# Mutations in a minibinder at the surface of cytidine deaminase

The surface covered by the binder was a patch of helices and loops on cytidine deaminase, drawn from the middle and the C-terminal portion of the chain. All structures and binding changes came from computational prediction, and none was measured in the laboratory.

Target sequence: MAQVNALCHQTNLPQVEADQIQQLVRSCQAAKKFAYCPYSNFPVGAALLTTDGKIFSGCNVENASFPLGICAERTAIQKAISEGYKEFKAMAVASNKQDDFVAPCGACRQVMREFGKDWAVFLAKPDGSYITHSLQELLPLSFGPEDLKNL

Starting binder sequence (92 residues): MKIEDLKELFKEIEDLLKSKGYLVEPFSMIFNDKLGYYFIDAYEPDKPASPSLFVNVVYIKGKELRVQVYPYEKTDKVLEVIDELIEIIKKR

This is the structural model for those sequences.
């Protein structure tokens, strides 16, 4: 077989049902509306799915001291962790950009990696269309907690 | 490539990005002589939540050096920076 249909066959990613993907896309778009981004005017929303089927959403929260800003993905993760959920299988991310799909920044990819290699990542446009990546594609050969145990 | 060469590569990448006026957030982890891992987000100073590009460098001893450059935007400036990054990497 020269090629497998990527839309029909997700590689080694956790299975995420079509209705869950739609819930994630809607949730990240809804969270985007609450972004605190007066310095960039670039609102971002994120929504994650736990292995238990729960969704947590977040938005970016900027700071006048720019390095103290928190991305939408980390906001969602921090909310989930603060409620006792530590096992995740998917993240959806949305911005207002109509002509391209916006991916997590490098720092956010590394924060996601702390909690697993096998995230499905959905990048959404405002019209609800999306593309799918894996965290391993977005952060190849990444460093994680298991690497500290083997030092 | 040696670990010292890898540290010099990380510094050269970071210095290039700074020379273009980017605010940078580097993360590097060089563990023992087997693995080097580095990534950096580069931002225009007036756009703190909208990085311009992401660079990821992975070194595994006895294998090869892999470099990923992800442009979040495709401006002439970003494309020029990518060309200069390629030249830095080719020298190694």
């Amino acid at each position: 077989m020269a090629q497998v249909n990527a839309l029909c066959h997700q590689t080694n990613l956790p299975q995420v049902e079509a209705d869950q993907i739609q819930q994630l896309v809607r949730s990240c778009q809804a969270a985007k509306k609450f972004a605190y981004c007066p310095y960039s005017n670039f609102p971002v929303g994120a929504a994650l799915l736990t292995t238990d089927g729960k969704i947590f959403s977040g938005c970016n929260v900027e700071n006048a001291s720019f390095p103290l800003g928190i991305c939408a993905e980390r906001t969602a993760i921090q909310k989930a962790i603060s409620e006792g959920y530590k096992e995740f299988k998917a993240m959806a991310v949305a911005s207002n950009k109509q002509d391209d799909f916006v991916a997590p920044c490098g720092a956010c990819r590394q924060v996601m990696r702390e909690f697993g290699k096998d995230w499905a990542v959905f990048l959404a446009k405002p019209d609800g269309s999306y593309i799918t990546h894996s965290l391993q594609e977005l952060l190849p050969l990444s460093f994680g907690p298991e690497d500290l145990k083997n030092l | 490539m040696k670990i010292e060469d890898l540290k010099e590569l990380f510094k050269e990448i970071e210095d290039l990005l700074k020379s273009k006026g980017y605010l940078v957030e580097p993360f590097s982890m060089i563990f023992n002589d087997k693995l080097g891992y580095y990534f950096i987000d580069a931002y225009e100073p007036d756009k703190p939540a909208s990085p311009s590009l992401f660079v990821n460098v992975v070194y595994i001893k006895g294998k090869e050096l892999r470099v990923q450059v992800y442009p979040y935007e495709k401006t002439d400036k970003v494309l020029e920076v990518i060309d200069e990054l390629i030249e830095i990497i080719k020298k190694r």

Each variant was built on, and compared with, the best design so far, called the reference. The first reference was the starting binder, which could not be placed reliably on the target. All mutations were in the binder.

## Ser50Ile

Predicted affinity for the target was maintained following Ser50Ile. The mutation put a branched hydrocarbon in place of a small hydroxyl side chain in a loop. Neither design had a dependable pose, so no contacts could be compared.

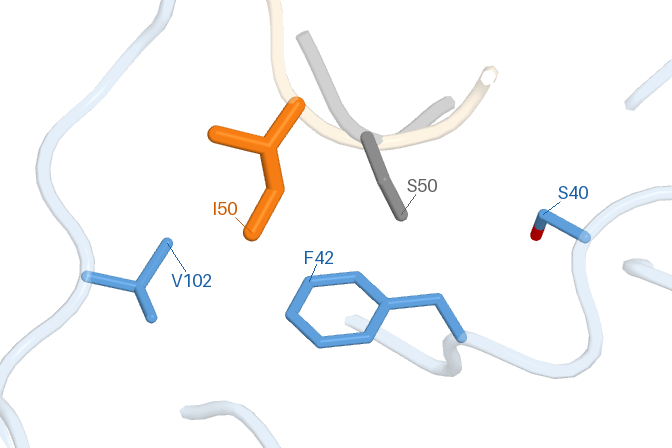
Ser50Ile near target Ser40, Phe42 and Val102, with the old side chain gray, the new one orange and target residues blue. Throughout, dashed lines are the polar contacts of just the one model drawn; some don't hold up in repeat predictions, and the text doesn't count them.

## Glu64Gln

Glu64Gln appeared to leave computed affinity where it was. It removed a negative charge from a loop while preserving side-chain size, and the binder's position remained undefined.

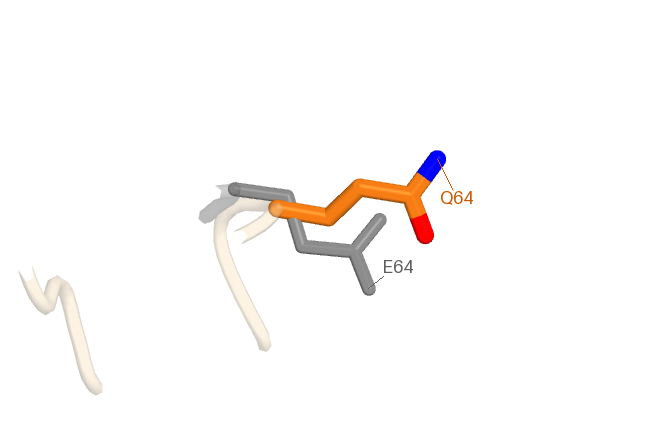
Glu64Gln, with the old binder laid onto the new pose and no target residue close enough to draw.

## Leu35Trp, Asp41Ser and Pro51Leu

These mutations rendered the binder less potent in the prediction. They added bulk and removed a charge on the second strand, and replaced a loop proline. With no reliable pose before or after, contacts could not explain the decline.

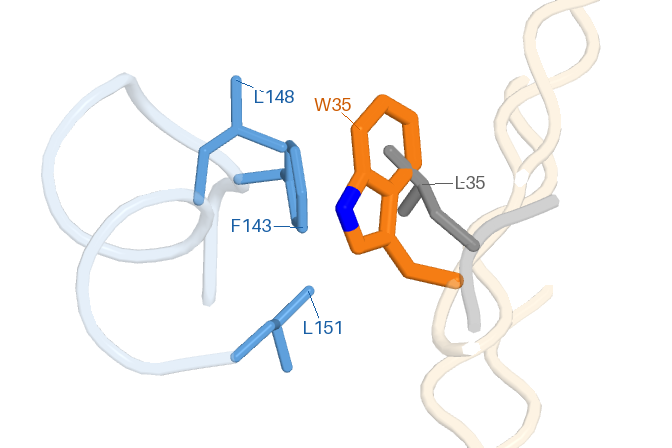
Leu35Trp near target Phe143, Leu148 and Leu151, with the old binder laid onto the new pose.

## Leu35Ile, Pro48Arg and Arg66Tyr

This variant was predicted to bind more avidly than the reference, and it became the new reference. A well-defined pose emerged. Binder Arg48, in a loop, rested against target Phe66, while binder Tyr66, on the fourth strand, lay against target Pro140 and Leu141. Ile35 made no consistent contact. An aromatic ring plausibly suited the nonpolar proline and leucine better than arginine had, although no mutation was isolated.

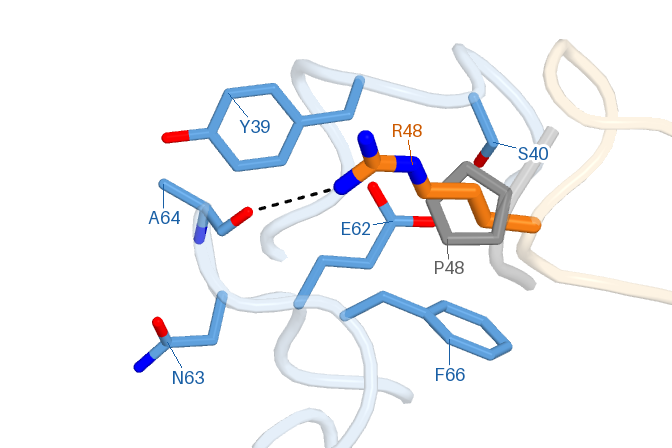
Pro48Arg beside target Tyr39, Asn63, Ala64 and Phe66.

## Arg48Leu

Arg48Leu was neutral for predicted binding, and arginine was retained. Leucine touched target Phe66 just as arginine had, suggesting that this contact depended on the aliphatic part of the side chain more than on charge.

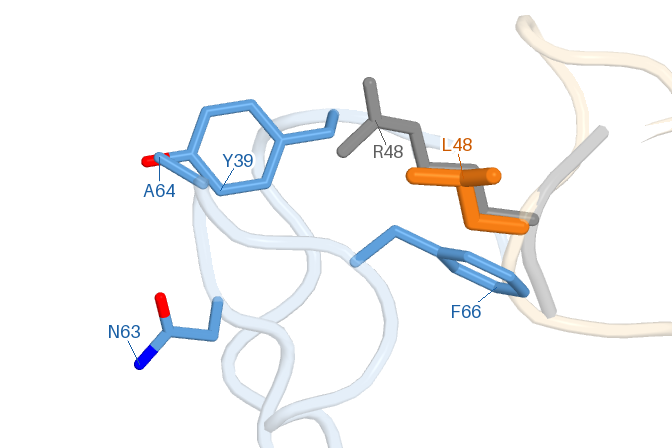
Arg48Leu beside target Tyr39, Asn63, Ala64 and Phe66.

## Asp41Thr and Ala49Leu

Computed affinity fell sharply following these mutations, and the pose became uncertain. In the reference, binder Asp41 sat against target Cys105 and Gly106 and hydrogen-bonded to the backbone of Gly106 and Ala107. A carboxylate suits the exposed amides at the start of a helix, and threonine was probably a poor substitute. Binder Ala49 had touched target Phe42, where leucine may have been too large. Either mutation could have been responsible.

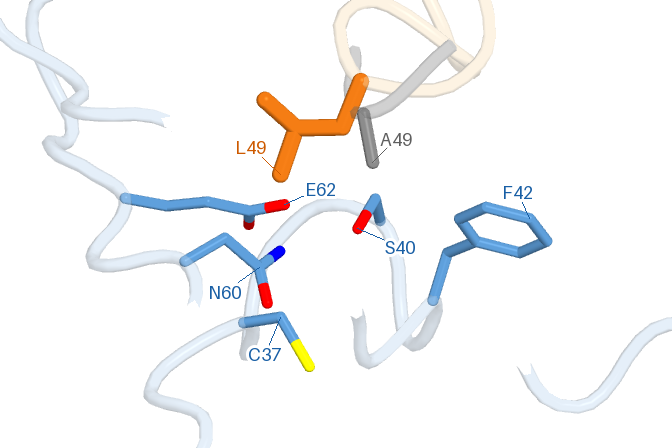
Ala49Leu near target Ser40, Phe42 and Glu62, laid onto the earlier design's pose.

## Glu14Tyr, Glu25Gln, Ile35Leu and Tyr66Arg

This combination left modelled affinity far lower, with no credible pose. Binder Glu14, in the first helix, and Ile35 had lacked steady contacts, whereas Glu25 had touched target Phe66. Returning binder position 66 to arginine removed the ring from target Pro140 and Leu141. That was a plausible cause, though an unproven one. Arg48 was still present and evidently could not hold the pose in this background.

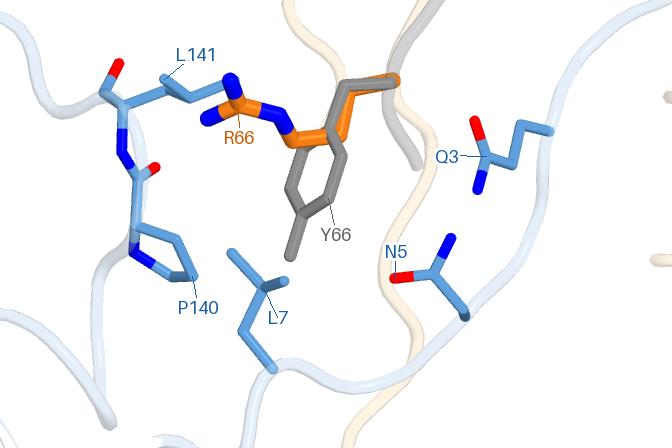
Tyr66Arg near target Pro140 and Leu141, laid onto the earlier design's pose.

## Tyr43Glu, Ala49Val, Glu64Phe and Tyr70Arg

These mutations were predicted to make the binder much less potent, and it could no longer be placed reliably. Charged residues replaced two interface rings: binder Tyr43, which had met target Phe66, and binder Tyr70, which had met target Ala103 and Arg109. The new arginine may also have been repelled by Arg109. Valine added bulk next to target Phe42, while binder Glu64 had made no steady contact.

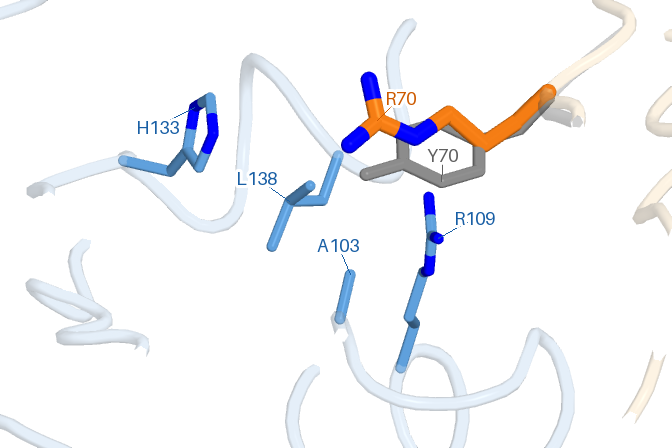
Tyr70Arg near target Ala103, Arg109 and Leu138, laid onto the earlier design's pose.

## Val58Leu and Val67Arg

This variant was expected to bind far less avidly than the reference. Binder Val58, on the third strand, had touched target Leu141, and Val67 had no steady contact with the target. The pose was lost, which these contacts did little to explain. Replacing two strand-favoring valines, one with a charged residue, may have disturbed the binder's own sheet.

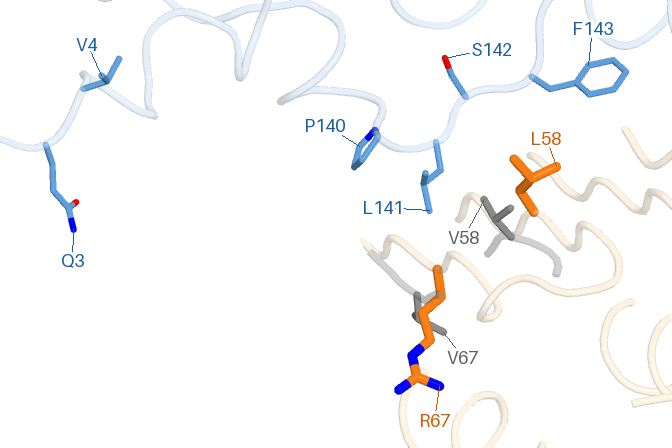
Val58Leu and Val67Arg near target Pro140, Leu141, Ser142 and Phe143.

## Tyr37Arg and Val58Thr

The pair was neutral for computed binding and was not carried forward. Like the tyrosine, binder Arg37 lay against target Ser142 and Phe143, and it added a hydrogen bond to the backbone of Leu141. Binder Thr58 kept valine's branched shape but only grazed Leu141. A polar gain may have offset a loss of packing.

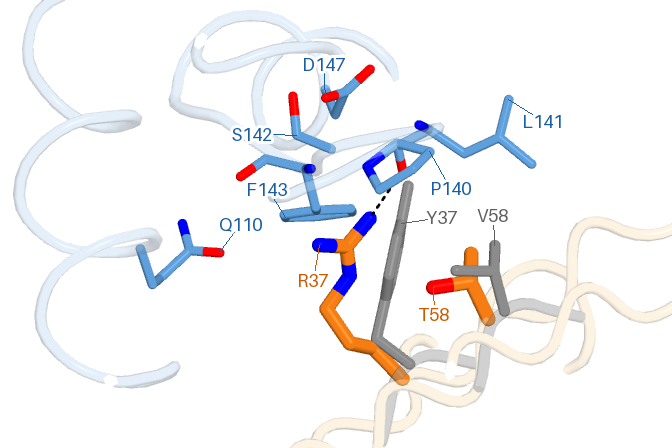
Tyr37Arg and Val58Thr near target Gln110, Leu141, Ser142 and Phe143.

## Val58Pro, Gln68His and Tyr70Arg

Predicted affinity decreased greatly following these mutations, and no dependable pose remained. Binder Gln68 had hydrogen-bonded to the backbone of target Leu138 and touched Pro140, so histidine altered a direct contact. Proline at position 58, formerly against target Leu141, probably disrupted its strand. Arginine again replaced the ring next to target Arg109. The effects could not be separated.

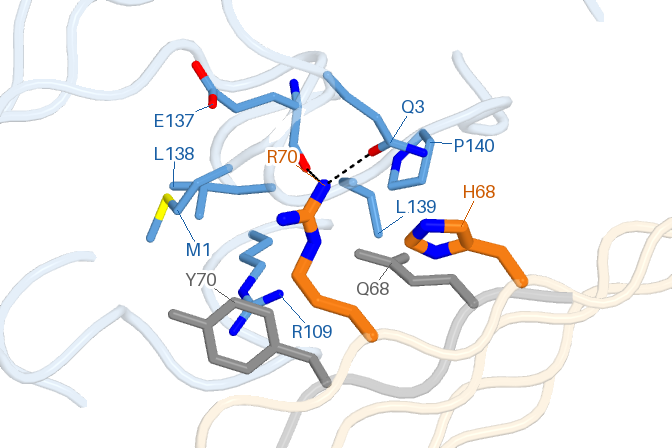
Gln68His and Tyr70Arg near target Arg109, Leu138 and Pro140.

## Phe39Leu, Asp41Gly, Arg48Leu and Val67Ile

This set left computed affinity much lower and the pose unresolved. Binder Phe39 had lain against target Gln110, and leucine offered less surface. Glycine could not reproduce the hydrogen bonds from binder Asp41 to target Gly106 and Ala107. Arg48Leu had been neutral alone, and Val67Ile was conservative and made at a position without steady contacts, so the other two mutations were the likelier causes.

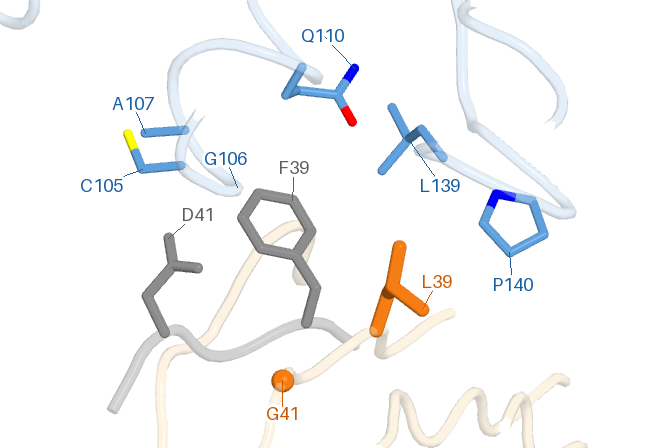
Phe39Leu and Asp41Gly near target Cys105, Gly106, Ala107 and Gln110.

## Gln68Phe

Gln68Phe rendered the binder more potent in the model, and the variant became the reference. Phenylalanine gave up the hydrogen bond to the backbone of target Leu138, but packed against both Leu138 and Pro140. Binder Tyr37 also gained packing and a hydrogen bond with target Gln110. The gain belonged to this single mutation, and suggested that covering the nonpolar patch was worth more than the glutamine's hydrogen bond.

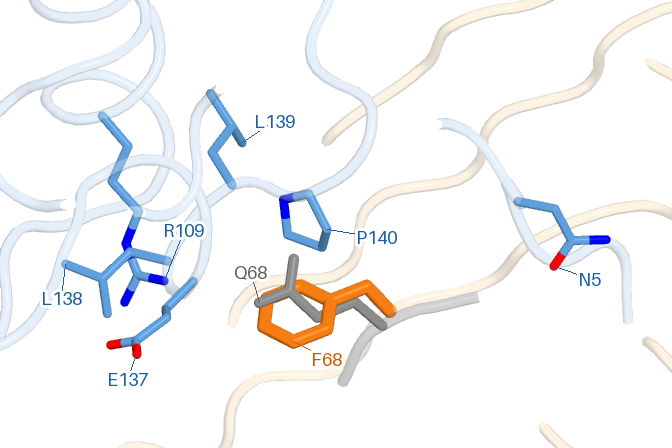
Gln68Phe beside target Leu138, Leu139 and Pro140.

## Val24Ile, Glu25Lys, Tyr38Phe and Ser50Ile

This variant was predicted to bind more avidly than the reference and replaced it. Binder Lys25 kept the contact with target Phe66, hydrogen-bonded to its backbone and reached Pro67. Binder Ile50 packed against target Phe42 and Val102, which serine had only brushed. Positions 24 and 38 made no steady contacts before or after.

Elsewhere, binder Ile35, Asn56 and Ile60 gained contacts with target Leu151, Leu139 and Asp147, respectively, while binder Tyr37 left target Ser142 and binder Val58 left target Leu141. Ser50Ile had been neutral in the starting design, so any benefit from it presumably required an established pose.

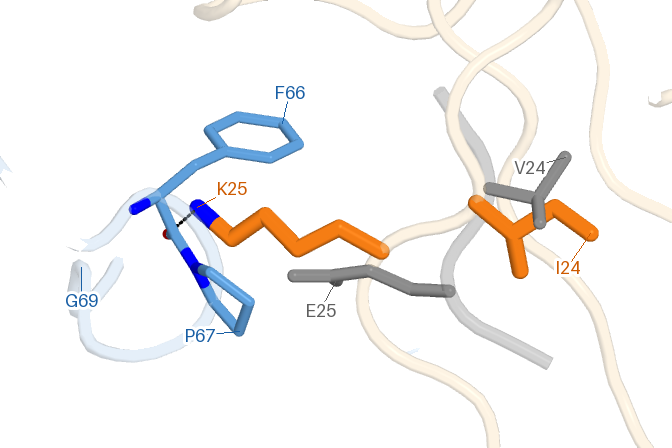
Glu25Lys and Val24Ile near target Phe66, Pro67 and Gly69.

## Pro26Phe and Ile35Ala

These mutations were neutral for predicted binding and were not retained. Binder Pro26 had touched target Ala107, but phenylalanine found no steady partner. Ala35 lost the isoleucine's contact with target Phe143 and scarcely reached Leu151. Binder Asn32 picked up Leu151, while binder Ile60 left target Asp147. The lost contacts appeared dispensable or compensated.

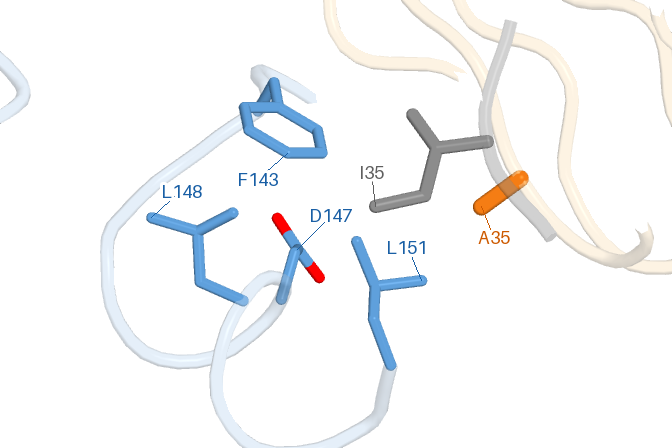
Ile35Ala near target Phe143, Asp147, Leu148 and Leu151.

## Lys25Tyr and Tyr66Phe

Computed affinity increased following these mutations, and both were carried forward. Binder Tyr25 packed against target Pro67 but gave up the lysine's contact and hydrogen bond with target Phe66. Binder Phe66 stayed on target Pro140 and Leu141, so the hydroxyl there seemed unnecessary. Aromatic rings pack well against proline, which may explain the gain, but neither mutation was tested alone.

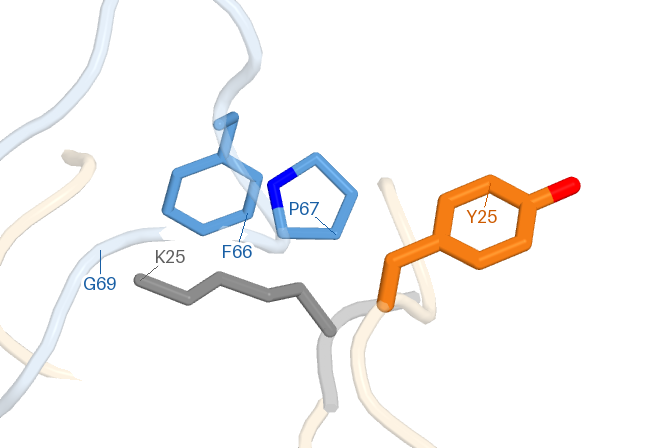
Lys25Tyr near target Phe66, Pro67 and Gly69.

## Phe39Tyr and Ala49Thr

This pair left predicted affinity lower. Binder Tyr39 kept the phenylalanine's contact with target Ala107, but exchanged Gln110 for Gly106. Binder Thr49 stayed against target Phe42 and added hydrogen bonds to Ser40 and Glu62. Those bonds may not have repaid the cost of burying hydroxyl groups or crowding the site.

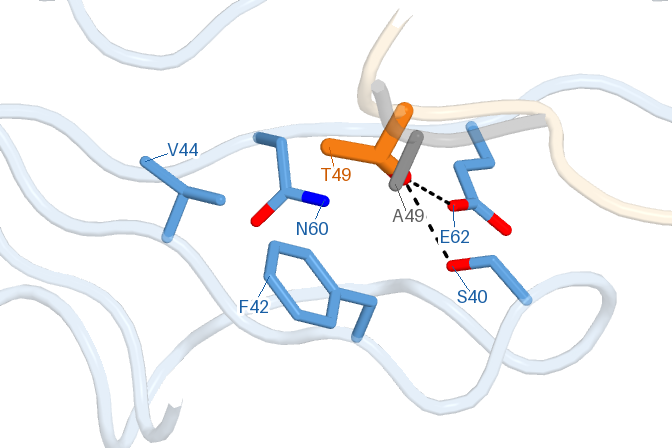
Ala49Thr near target Ser40, Phe42 and Glu62.

## Final design

The best design overall was the Lys25Tyr and Tyr66Phe variant, which had a well-defined pose and was predicted to bind far better than the starting binder. It carried Val24Ile, Glu25Tyr, Leu35Ile, Tyr38Phe, Pro48Arg, Ser50Ile, Arg66Phe and Gln68Phe.

Final binder sequence: MKIEDLKELFKEIEDLLKSKGYLIYPFSMIFNDKIGYFFIDAYEPDKRAIPSLFVNVVYIKGKELFVFVYPYEKTDKVLEVIDELIEIIKKR

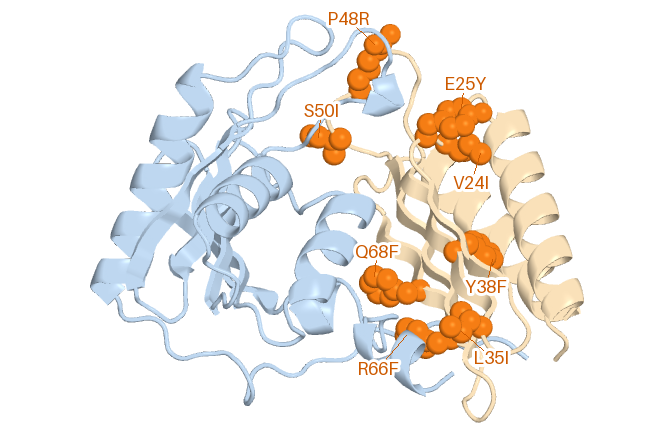
The final complex, with the target pale blue, the binder pale orange and side chains that differ from the start as orange spheres.

## What the predictions favored

The predictions favored aromatic and nonpolar coverage around a polar anchor. Phenylalanines at binder positions 66 and 68 covered target Leu138, Pro140 and Leu141, with position 68 the best supported. Binder Tyr25 met target Pro67, binder Tyr43 and Arg48 met target Phe66, and binder Ile50 met target Phe42 and Val102. Binder Phe39 lay on target Ala107 and Gln110, and binder Tyr70 on target Ala103 and Arg109. Binder Phe54 and Tyr72 also contacted target Arg109 but were never varied.

The apparent anchor was binder Asp41, whose carboxylate engaged the backbone of target Gly106 and Ala107. Binder positions 35, 37 and 48 tolerated some substitution.

Every variant that replaced Asp41 or Phe39, enlarged Ala49 or put arginine at position 70 fared worse, as did those introducing proline at 58 or arginine at 66 or 67. These mutations always came with others, so the case for avoiding each remained an inference. Overall, the predictions favored close nonpolar packing over additional hydrogen bonds.